Editing a nanobody against a putative quinol monooxygenase

The target was a putative quinol monooxygenase from Alphaproteobacteria.

Target sequence: MTQRDQLTAAEIRLIAIVQAKPGHEEAVADILKGAVELSRNEEGCLEYSLHRDREAAGRFVFIECWANADALAAHEQTAHFLHLGELLPQHIDGAVDILKLQSLY

Starting nanobody, numbered sequentially along its chain: EVQLVESGGGLVQAGGSLRLSCAASGSSLGINANRWYRQAPGKQRELVASISSSGSTDYVDSVKGRFTISRDNAENTLYLQMNSLKPEDTAVYYCWDLRNWRYGEEYWGQGTQVTVSS

Predicted complex (target, then binder):
Amino acid sequence: MTQRDQLTAAEIRLIAIVQAKPGHEEAVADILKGAVELSRNEEGCLEYSLHRDREAAGRFVFIECWANADALAAHEQTAHFLHLGELLPQHIDGAVDILKLQSLY
Amino acid sequence: EVQLVESGGGLVQAGGSLRLSCAASGSSLGINANRWYRQAPGKQRELVASISSSGSTDYVDSVKGRFTISRDNAENTLYLQMNSLKPEDTAVYYCWDLRNWRYGEEYWGQGTQVTVSS
Repeated sequence: MTQRDQLTAAEIRLIAIVQAKPGHEEAVADILKGAVELSRNEEGCLEYSLHRDREAAGRFVFIECWANADALAAHEQTAHFLHLGELLPQHIDGAVDILKLQSLY
Repeated sequence: EVQLVESGGGLVQAGGSLRLSCAASGSSLGINANRWYRQAPGKQRELVASISSSGSTDYVDSVKGRFTISRDNAENTLYLQMNSLKPEDTAVYYCWDLRNWRYGEEYWGQGTQVTVSS
């Protein structure tokens, strides 16, 4: 088992999809952008990028990878993560859609 | 799994005061954020006041200086102190608990009626 295989087996890979309410797209974009650099600097953050759907201006996608479950749990307790929860509810439609991924290849 | 039960509503004359309580069970308040909302007849539910996990507060302009949100973590209870009440404050008031915004982990109370007579 290689070093890479051991790290990959512990990793938590996920996609988070955030849907803005009609007319709130730019507010959501600005709010979400505020967490990106701080999240990337966290211990155990392997990937954290924010994307906007080219075909649906109100659909935003986080692509994330965390070293292990503890790193993800710590992320969800950070000030910048909790701050999103203070700002977003009035601007988004419904719950965030989370895809927790198992790598196949 | 969290249950929220509001109390303290009622009928009060304009200029009076009420203190709303929201008792939580099943888990602790203050994980992500807590809020009070209100809904007057024929209107959309609107934000009244917020308190963050760290205790920072915010208010809609129409209640600033009259209403105070607070949280007692030992009692696991959210409060709304309402002073200088006006007829336009008449509404059903709802407690809201956000545990994790990302997973949609939020809970609502059943509401408590506040009626302010002139």

None of these binders was made or assayed, and every structure and outcome is a prediction.

With S52H/R102K in place, the binder was predicted to bind the target far worse. In the starting design, S52 in CDR2 rested against target E86, while R102 in CDR3 formed a salt bridge with target E64 and lay against F81, V96 and I98. The variant could not be placed reliably, so its contacts offered no explanation. The starting design remained the current lead.

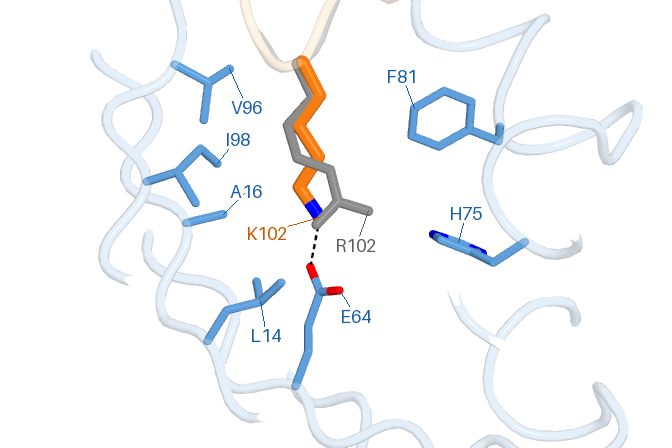
R102K near target E64, F81, V96 and I98, with the old side chain gray, the new one orange and target residues blue. Only one of the repeated predictions is pictured each time, with dashes for its possible hydrogen bonds; the text goes by what most predictions agree on, which may be fewer bonds.

The next step modified the binder through R102K/Y103R, and its predicted affinity rose. K102 kept the salt bridge to target E64 and the contact with F81, but gave up V96 and I98. Y103 had hydrogen-bonded to target E76 and touched I98, whereas R103 formed a salt bridge with E76. That added charge pair may have outweighed both the lost packing and the nearby positive charge of target K100. This variant became the current lead.

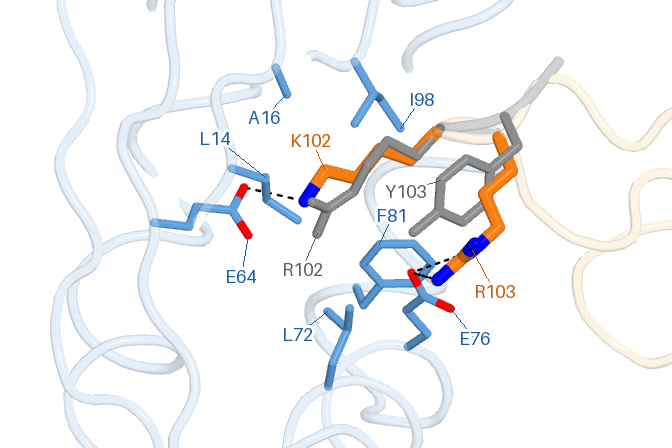
R102K/Y103R with target E64, E76, F81 and I98.

Once R35S/S54A was made, the modelled interaction was severely undermined. Binder R35 had hydrogen-bonded to target Q90 and the backbone of E86, while S54 had no lasting contact. Serine is probably too short to make those bonds, but no dependable pose emerged to show whether this caused the loss. Both edits were dropped.

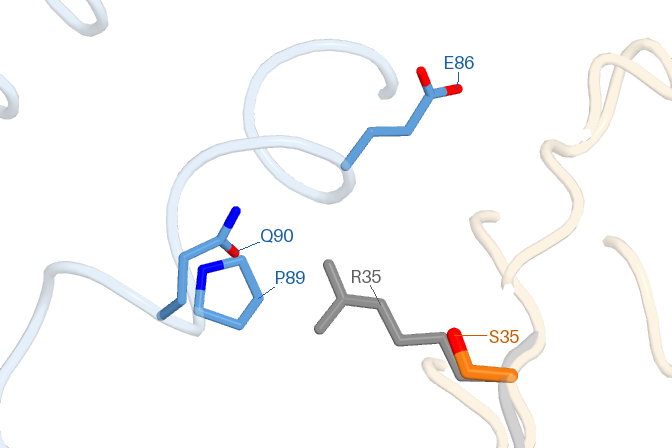
R35S, laid onto the earlier design's pose, near target E86, P89 and Q90.

With R35S/S52H in place, the binder was expected to bind better. S35 lost the arginine's hydrogen bonds, H52 lay against target E86 as the serine had, and binder framework residue L47 gained a contact with target Q90. Each edit had already appeared in an unsuccessful pair, which suggests that their effects depended on the surrounding residues. Both joined K102 and R103 in the current lead.

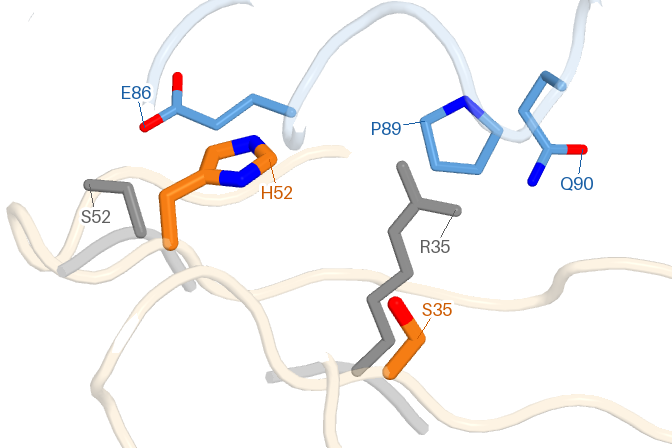
R35S/S52H beside target E86, P89 and Q90.

The binder was then modified through H52S/R103Y, and its computed affinity fell sharply. S52 still touched target E86. Y103 regained target I98 but exchanged the salt bridge with E76 for a hydrogen bond. A neutral donor may be a poorer partner for this carboxylate, although the step did not separate the two edits. The current lead was retained.

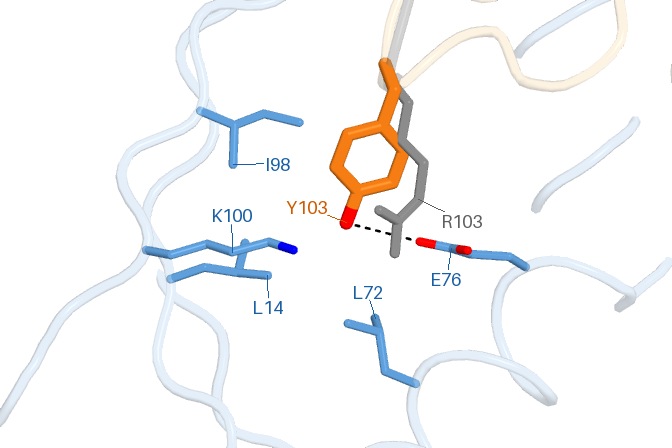
R103Y near target E76, I98 and K100.

Once S53Q/S56D was made, the predicted interaction was strengthened. Binder S53 had only grazed target E86, and the longer Q53 brushed both L82 and E86. Position 56 had no steady contact before or after. Such small differences did not explain the gain, but both CDR2 edits were carried into the current lead.

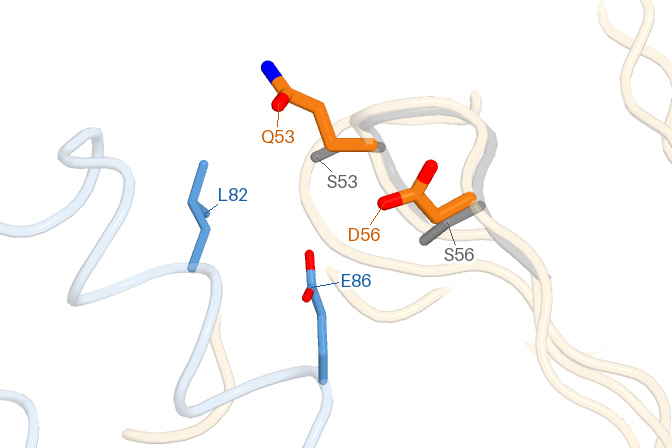
S53Q/S56D with target L82 and E86.

With H52R/K102W in place, predicted binding was far worse. In the current lead, H52 hydrogen-bonded to target E86 and K102 paired with target E64. The variant had no reliable pose. Tryptophan is bulky and cannot supply lysine's charge, a plausible cost, though the arginine at 52 may also have contributed. Neither edit was kept.

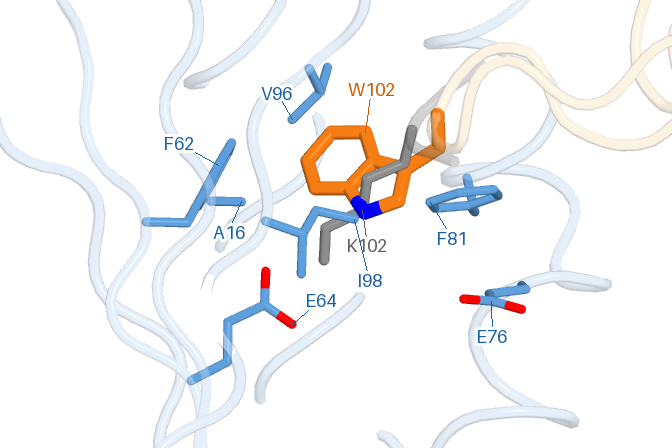
K102W among target E64, E76, F81 and V96.

The following step introduced N32I/R103H, and modelled affinity dropped steeply. N32 in CDR1 had touched target L82 and hydrogen-bonded to its backbone, whereas the nonpolar I32 made no stable contact. H103 reached target I98 but offered E76 a hydrogen bond in place of a salt bridge. Binder H52 also lost its hydrogen bond to target E86, while the backbone of Q53 gained one. The polar losses apparently outweighed the gains, and the pair was discarded.

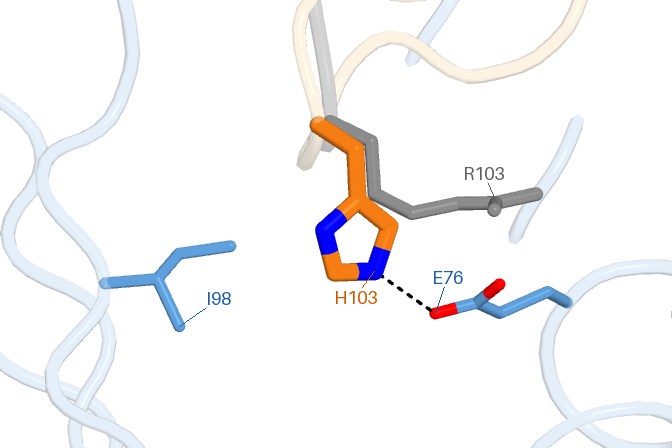
R103H beside target E76 and I98.

Once W101F/R103F was made, the computed interaction was greatly weakened. Binder W101 had nestled against target F81, L84, G85, L88 and V96 and hydrogen-bonded to the F81 backbone. Phenylalanine lacks both the broad ring and NH donor of tryptophan and the charge that R103 presented to target E76. Either loss could have mattered, but the variant could not be positioned with confidence. The current lead stood.

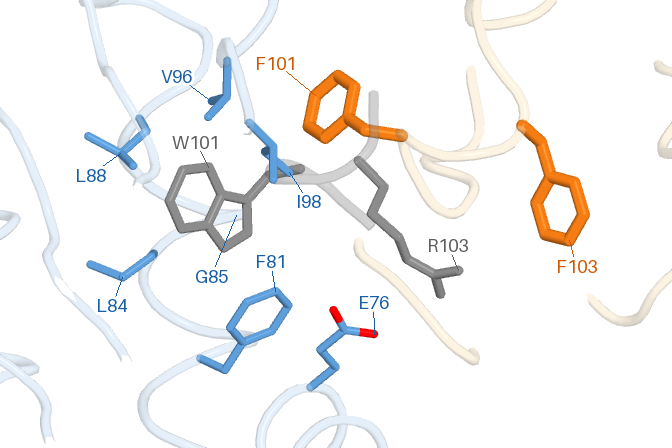
W101F/R103F, laid onto the earlier design's pose, with target E76, F81, L84, L88 and V96.

With N100V/K102W in place, the binder was expected to bind much less well. Binder N100 had hydrogen-bonded to target E76 and touched F81. These edits removed polar partners for both E76 and E64, suggesting that hydrophobic side chains suited this acidic patch poorly, although no trustworthy pose was available to support the idea. The edits were set aside.

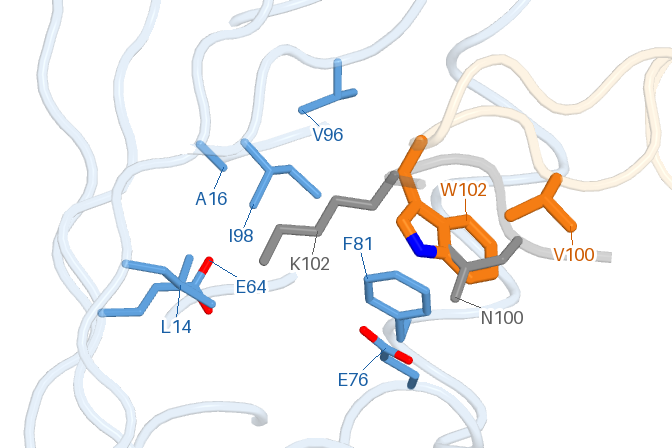
N100V/K102W near target E64, E76 and F81.

The binder was next altered through I31A/R103M, and its predicted affinity fell a long way. Binder I31 had only skimmed target L82, whereas R103 had held the salt bridge to target E76. Methionine is long and flexible but uncharged, making it the likelier cause, though the variant's placement was too uncertain to tell. The current lead was unchanged.

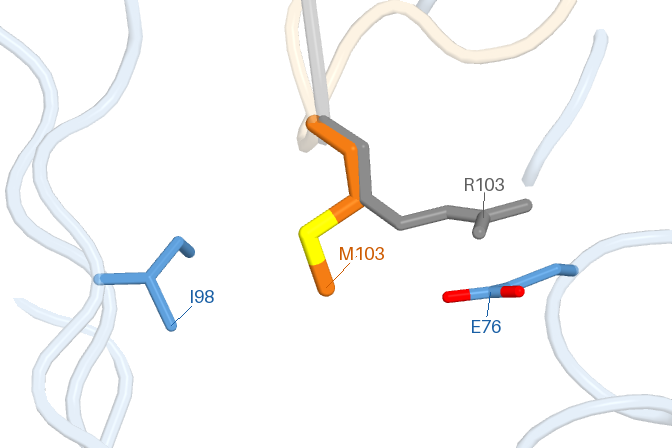
R103M with target E76 and I98.

Once L98Q/R103Y was made, the modelled interaction was badly undermined. Binder L98 had rested on target G85, where the lack of a side chain leaves room for close packing against the helix. A polar glutamine may have suited that surface less well, and tyrosine again removed the charge facing target E76. No convincing pose resulted, and the pair was rejected.

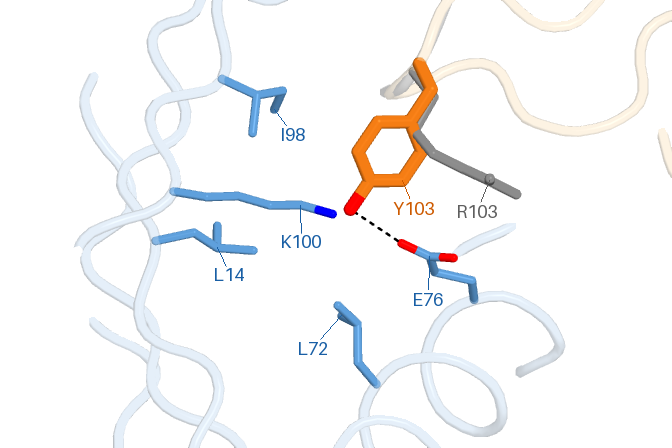
R103Y among target L72, E76, I98 and K100.

With H52S/K102Y in place, the binder was predicted to bind far more weakly. It adopted a different pose, in which S52 lacked the histidine's hydrogen bond to target E86 and merely brushed Q90. Y102 lay against target E76 and F81, with no salt bridge to E64. Keeping a contact with F81 was apparently insufficient to hold the earlier arrangement. Neither edit went forward.

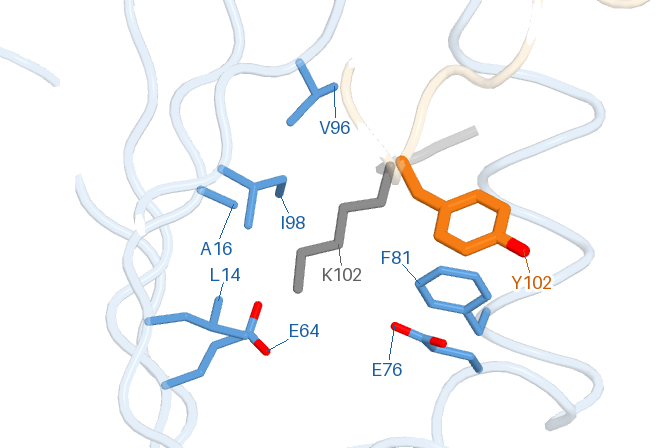
K102Y near target E64, E76 and F81.

Another step changed the binder through A33M/L98G, and its computed affinity declined steeply. Binder A33 had lightly touched target E86, and L98 had covered the adjacent G85. Methionine might have crowded the helix while glycine removed a packing side chain, but without a reliable pose this remained conjecture. The current lead was kept.

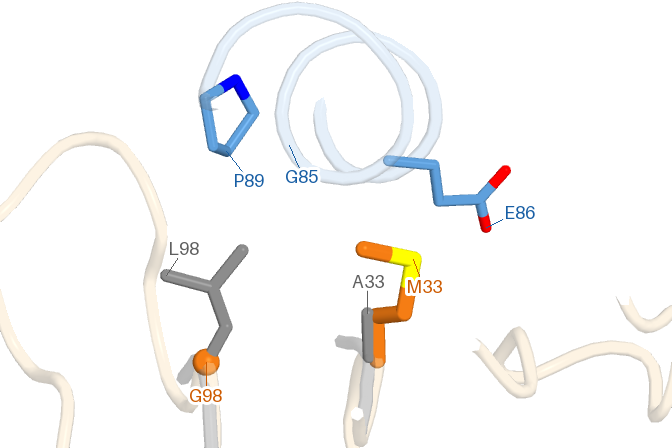
A33M/L98G, laid onto the earlier design's pose, beside target G85, E86 and P89.

Once H52S/R103Y was made again, now alongside Q53 and D56, the predicted interaction was greatly weakened. S52 only grazed target Q90, Y103 hydrogen-bonded to target E76 without a salt bridge, and the binder shifted. Its Y37 gained hydrogen bonds to target D93 and the G94 backbone, its L47 moved from target Q90 to K21, and its N32 let go of target L82. The new framework contacts seemingly did not compensate, and the edits were dropped.

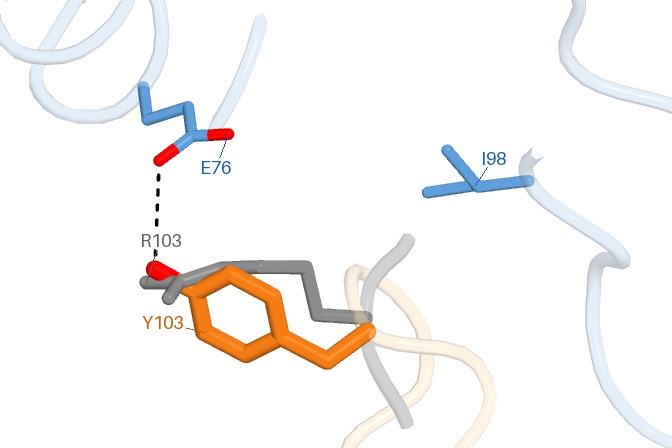
R103Y beside target E76 and I98.

With Q53G/R103H in place, the binder was expected to bind far worse. Q53 had made only glancing contacts with target L82 and E86, though glycine could have loosened its loop. Histidine is shorter than arginine and mostly uncharged at neutral pH, so it probably served target E76 less well. The variant gave no dependable pose and was not adopted.

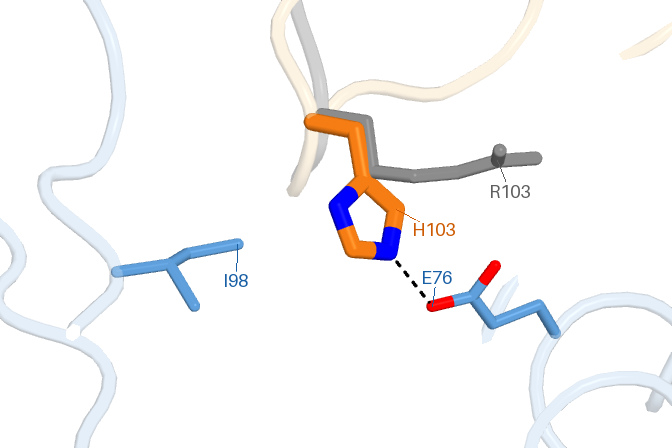
R103H near target E76 and I98.

The best design overall carried R35S/S52H/S53Q/S56D/R102K/Y103R. It was predicted to bind far better than the starting nanobody, with moderate confidence in the modelled interface.

Final sequence: EVQLVESGGGLVQAGGSLRLSCAASGSSLGINANSWYRQAPGKQRELVASIHQSGDTDYVDSVKGRFTISRDNAENTLYLQMNSLKPEDTAVYYCWDLRNWKRGEEYWGQGTQVTVSS

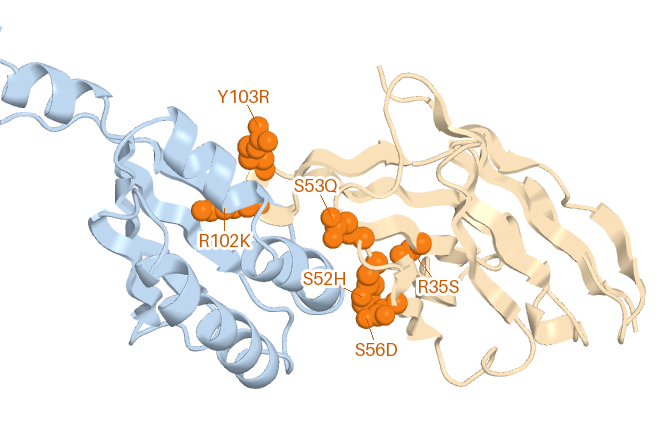
The whole final complex, with the target pale blue, the binder pale orange and side chains that differ from the start as orange spheres.

The predictions favored a CDR3 that combined hydrophobic packing with positive charge. Binder W101 covered the target patch around F81, L84, L88 and V96, L98 lay over target G85, K102 paired with target E64, and R103 and N100 engaged target E76. Around this core, the preferred design used polar N32 against the backbone of target L82 and H52 against target E86, while binder Y37 and L47 met target Q90 and binder W96 met target P89. Serine at 35 was favored together with H52, and Q53 together with D56.

The changes to avoid were chiefly aromatic or neutral replacements for K102 and R103, since every pair containing one was predicted to bind far worse. Pairs that shrank W101, replaced L98 with a polar or tiny residue, or made N32 or N100 hydrophobic also fared poorly. Because all edits came in pairs, these preferences remained inferences, and the best supported was a long, positively charged side chain facing each of target E64 and E76.